# Variants of a minibinder against Thermotoga thymidylate kinase

The target is thymidylate kinase from Thermotoga sp.

Target sequence: MFITFEGIDGSGKSTQIQLLAQYLEKRGKKVILKREPGGTETGEKIRKILLEEEVTPKAELFLFLASRNLLVTEIKQYLSEGYAVLLDRYTDSSVAYQGFGRNLGKEIVEELNDLATDGLIPDLTFYIDVDVETALKRKGELNRFEKREFLEHVREGYLVLAREHPERIVVLDGKRSIEEIHRDVVREVERRWKLDV

Starting binder sequence: MSDKEEFFKFFYSKFDELKSKKSKYLKSFAYHYDRLSYLVDDEEFGEKFPKFEKKAKELGIEKPDNLIKFFIKIILE

All structures and binding effects described here are predicted by computation, not measured.

## Y31→L and L76→Q

With the starting binder as the reference, what do Y31→L and L76→Q do?

Prediction: The mutant comes out behind, and the model cannot place it reliably. Binder Y31 normally hydrogen-bonds to the target's V55 backbone, while L76 rests against target K48, L51 and E52. Losing either the hydroxyl or the hydrophobic packing could be responsible.

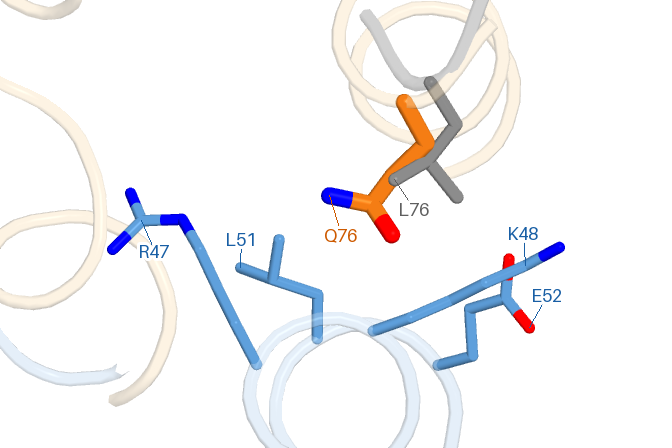
L76→Q, with the old side chain gray, the new one orange and target R47, K48, L51 and E52 blue. Here and below, any dashes link polar atoms that lie close in one sampled model; some don't hold up in repeat predictions, and the text doesn't count them.

## F45→L

How does F45→L, in the binder's third helix, fare?

Prediction: It is expected to give a far stronger binder, which becomes the reference. Neither side chain keeps a lasting contact with the target, so contacts do not explain the gain.

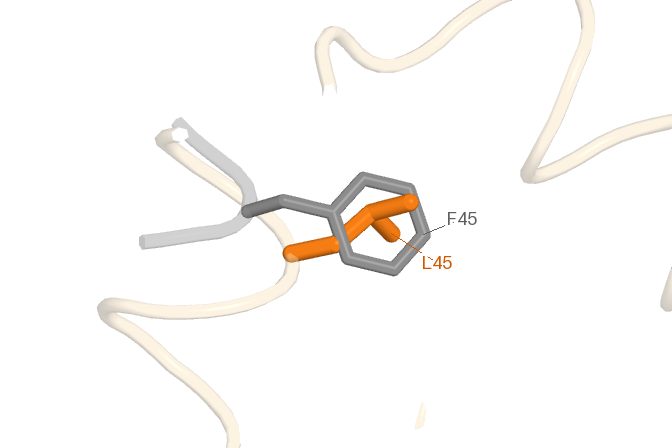
F45→L, with no target residue near enough to draw.

## D42→Y

What follows from D42→Y in the same helix?

Prediction: The mutant is far less likely to bind, by the model, and has no dependable placement. Binder D42 forms a salt bridge with target K139, which a bulky, neutral tyrosine presumably cannot replace.

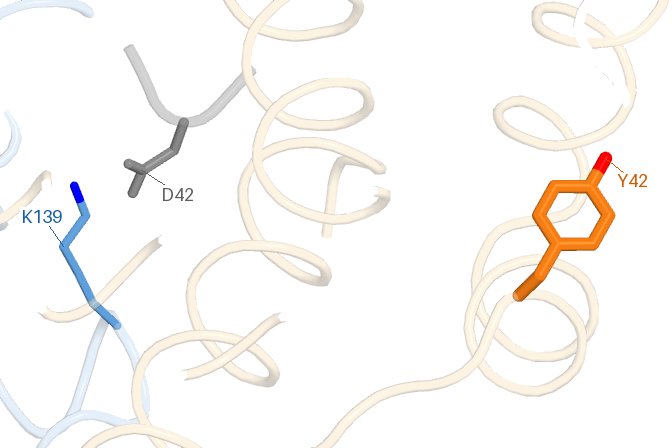
D42→Y, overlaid on the reference pose beside target K139.

## L36→E and I75→E

What if L36→E and I75→E add acids to helices 2 and 4?

Prediction: The pair underperforms badly in silico, leaving the binding geometry uncertain. Both original residues only graze target L51, so the charges may instead disturb the binder's own hydrophobic packing.

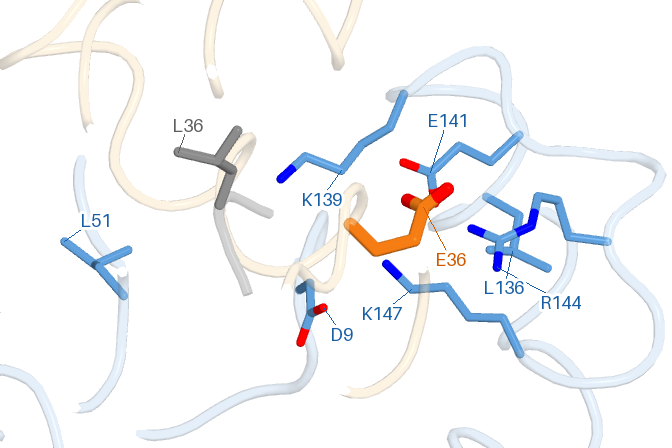
L36→E, overlaid on the reference pose near target D9, L51, K139 and E141.

## Y31→L and D34→Y

How do Y31→L and D34→Y, both in helix 2, compare with the reference?

Prediction: They are predicted to weaken binding. Binder L31 still touches target E54 but loses the hydrogen bond to V55. Binder Y34 trades salt bridges with target R144 and K147 for packing against Y97, R102 and F150, which apparently does not repay the polar losses.

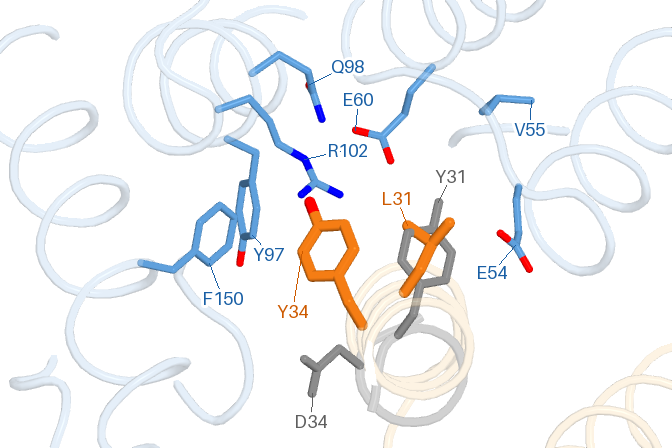
D34→Y and Y31→L, with target E54, V55, Y97, R102 and F150.

## Y31→V and H32→S

What happens when Y31→V and H32→S shrink two neighbors?

Prediction: A much weaker binder is expected, and no convincing complex emerges. In the reference, both rings lie against target E54, with Y31 hydrogen-bonding to the target backbone at V55 and H32 at E52. The shorter replacements probably cannot reach.

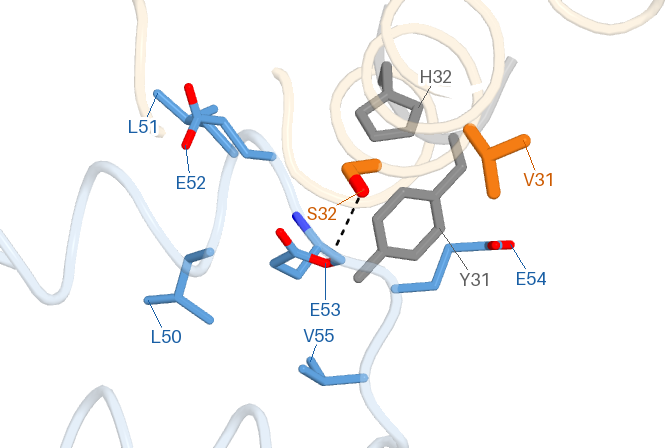
H32→S and Y31→V, beside the target stretch from L50 to V55.

## F15→Y and E43→D

What is the effect of F15→Y in helix 1 with E43→D in helix 3?

Prediction: The mutant outperforms the reference in silico and replaces it. Binder Y15 keeps the packing against target R144 and adds a hydrogen bond to E146. Binder D43 brushes target T15, whereas E43 has no steady partner. The new hydroxyl may help, but the two effects are not separated.

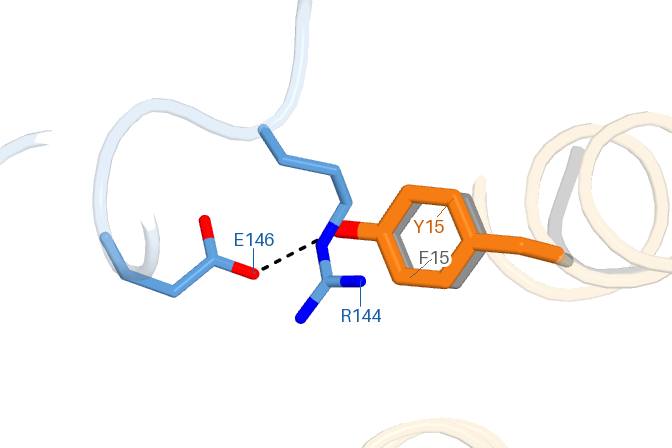
F15→Y, with target R144 and E146.

## D34→A

How does the binder respond to D34→A alone?

Prediction: It falls far behind in the prediction, with no reliable bound arrangement. Binder D34 pairs with target R144 and K147, and these salt bridges appear to outweigh any repulsion from nearby target E141.

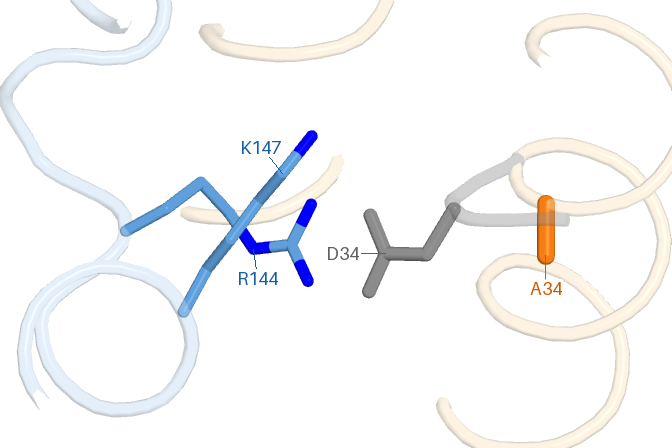
D34→A, overlaid on the reference pose beside target R144 and K147.

## R35→K and D65→E

What do the charge-preserving binder edits R35→K and D65→E do?

Prediction: They are predicted to strengthen binding, and both join the reference. Binder K35 keeps the salt bridge to target E60, gives up arginine's contacts with L50 and L51, and no longer sits close to positive R102. Reduced repulsion is a plausible reason, though binder E65 may contribute despite lacking steady target contacts.

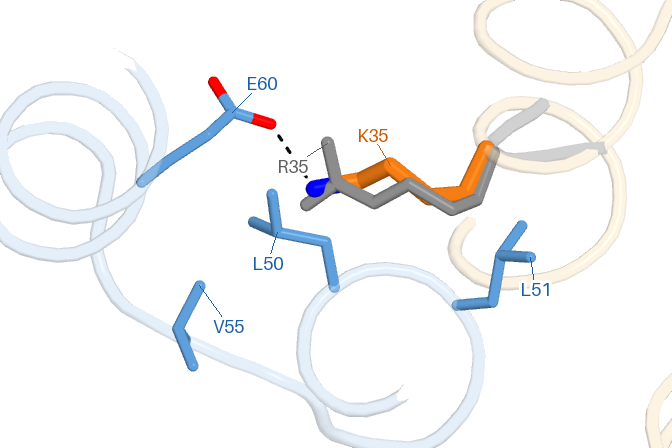
Binder R35→K, with target L50, L51, V55 and E60.

## Y31→L

What does Y31→L do by itself?

Prediction: The model makes this mutant much less likely to bind. Leucine stays against target E54 but cannot hydrogen-bond to V55. Nearby, binder K35 swaps its salt bridge to target E60 for backbone hydrogen bonds, and binder H32 loses its bond to target L51. The tyrosine may therefore help position its neighbors.

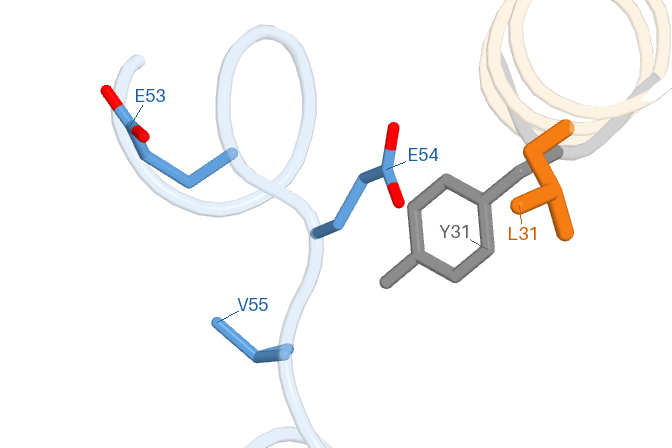
Y31→L, with target E53, E54 and V55.

## Y12→M

How does Y12→M, in helix 1, fare?

Prediction: It comes out about level in the prediction, so the reference keeps Y12. Methionine covers target E141 and R144 as tyrosine does, suggesting that a ring is optional here, although binder H32 loses its packing against target E54.

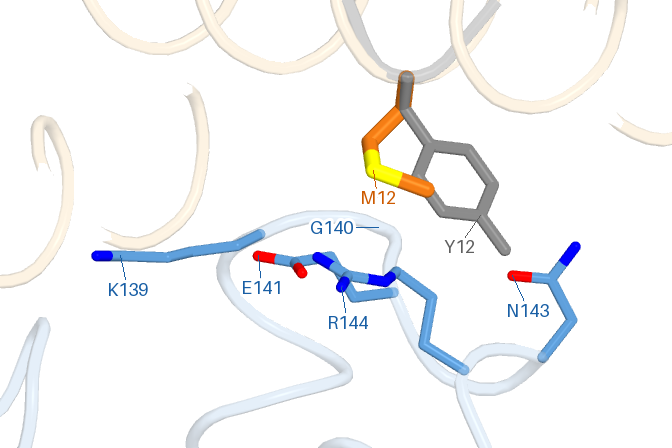
Y12→M, with target residues including E141 and R144.

## Y15→D and H32→Y

What results from combining Y15→D with H32→Y?

Prediction: The mutant is expected to bind far more weakly, and its placement is unresolved. Aspartate removes the ring that lies along target R144, while tyrosine may not fit where histidine meets target E54 and the L51 backbone. Either edit could be the cause.

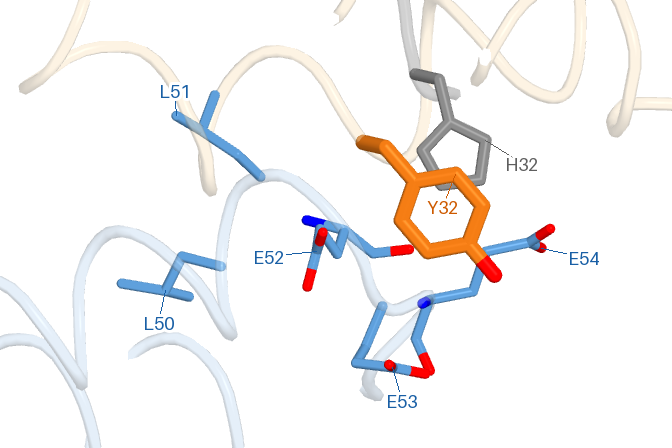
H32→Y, overlaid on the reference pose along target L50 to E54.

## S28→H and D34→Y

Where do S28→H and D34→Y, both in helix 2, leave the design?

Prediction: It comes out far behind. Binder H28 hydrogen-bonds to target E54 just as serine does, but Y34 gives up target R144 and K147 for contact with F150. The lost salt bridges are the likelier cause, given D34→A.

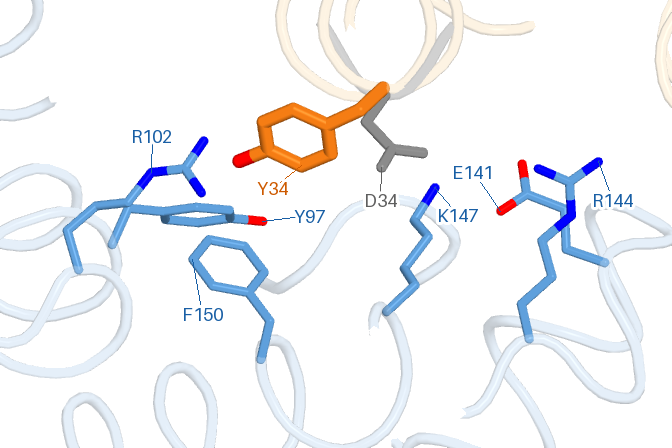
D34→Y, with target residues including R144, K147 and F150.

## L39→Y and E44→L

What do L39→Y, at the end of helix 2, and E44→L, in helix 3, do together?

Prediction: The mutant underperforms in silico. Binder Y39 retains target P37 and F64 and gains a hydrogen bond to Q98, but leaves L51. Binder L44 forfeits the salt bridge with target R35. The new bond seems too little to offset these losses.

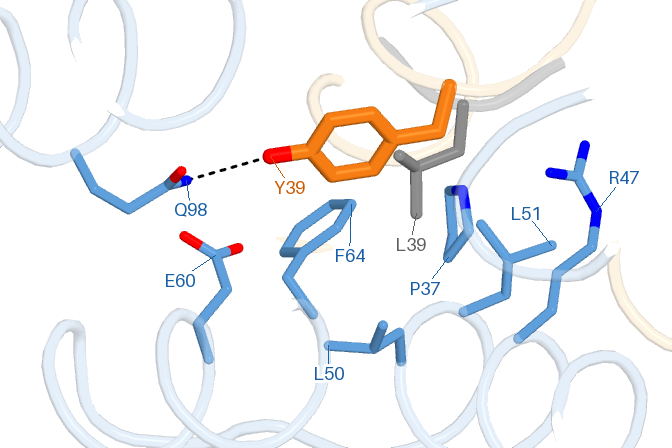
L39→Y, with target P37, L51, F64 and Q98.

## Y31→W and I72→R

How do the larger side chains of Y31→W and I72→R fare?

Prediction: They are predicted to weaken binding greatly. Binder W31 lies against target E54 and V55, but its backbone hydrogen bond goes to E53 instead of V55. In helix 4, binder R72 replaces packing against target L51 with a bond to its backbone. Neither new bond is evidently enough to compensate.

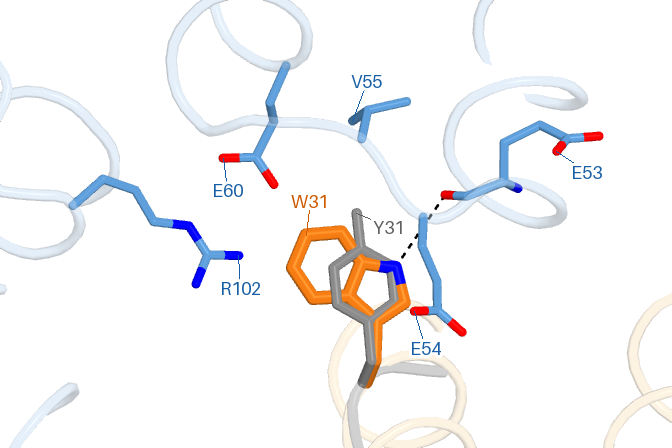
Y31→W, with target residues including E53, E54 and V55.

## Y15→F and L39→R

What follows from Y15→F together with L39→R?

Prediction: The mutant is far less likely to bind, by the model. Binder F15 still rests on target R144. Binder R39 gains a salt bridge to target E60 but abandons P37, L51 and F64. Vacating that hydrophobic patch is probably the larger cost, though it is not isolated.

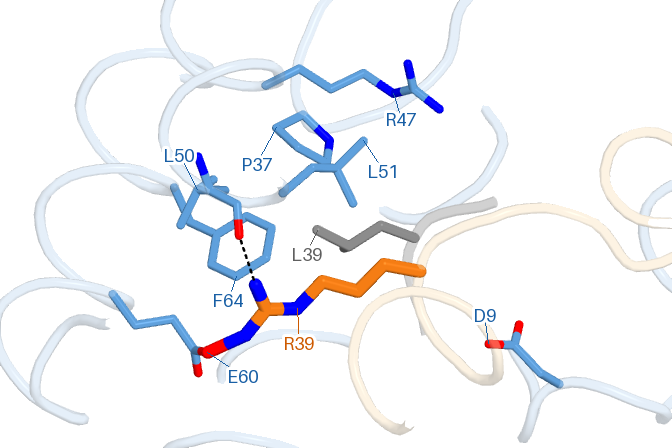
L39→R, with target P37, L51, E60 and F64.

## I72→Y

What does I72→Y do in helix 4?

Prediction: A much weaker binder is expected. Tyrosine keeps contact with target L51 and hydrogen-bonds to its backbone, but loses E52, while binder L76 comes away from target L51. As with arginine, a larger, more polar side chain seems to suit this spot poorly.

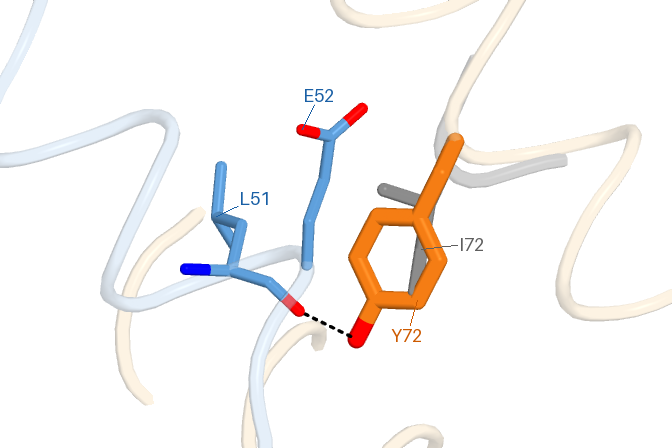
I72→Y, with target L51 and E52.

## D34→N and D42→G

What happens when D34→N and D42→G remove two negative charges?

Prediction: The mutant underperforms by a wide margin in silico. Salt bridges to target R144, K147 and K139 vanish, and N34 merely skims target F145. The binder shifts, losing packing against target R144, E141 and R89, which suggests that the acids help hold it in place.

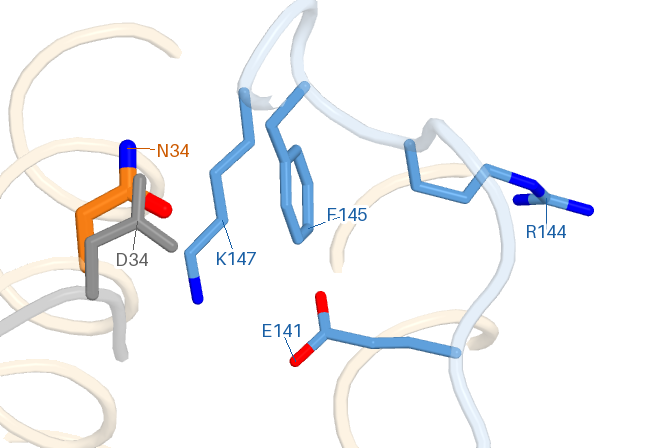
D34→N, with target E141, R144, F145 and K147.

## F15→Y, R35→K, E43→D, F45→L and D65→E

The best design in the series carries these five edits and comes out far ahead of the start in the prediction, with a confidently modelled interface.

Final binder sequence: MSDKEEFFKFFYSKYDELKSKKSKYLKSFAYHYDKLSYLVDDDELGEKFPKFEKKAKELGIEKPENLIKFFIKIILE

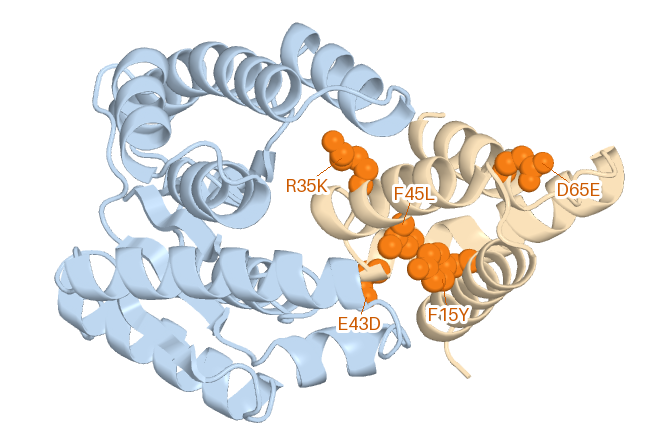
The whole final complex, with the target pale blue, the binder pale orange and side chains that differ from the start as orange spheres.

The predictions favor an interface centered on binder helix 2, with charges matched to the target. Binder D34, facing target R144 and K147, and binder D42, facing target K139, have the clearest support. Binder K35 opposite target E60 and binder E44 opposite target R35 fit the pattern, on evidence from paired edits.

They also favor tyrosine at binder position 31 to reach the target's V55 backbone, and aliphatic side chains at 39 and 72 around target L51. Leucine is preferred to phenylalanine at 45, a ring seems useful at 15, and position 12 accepts tyrosine or methionine. They argue against neutralizing binder D34 or D42, adding charge at hydrophobic positions, or trading established packing for a new hydrogen bond.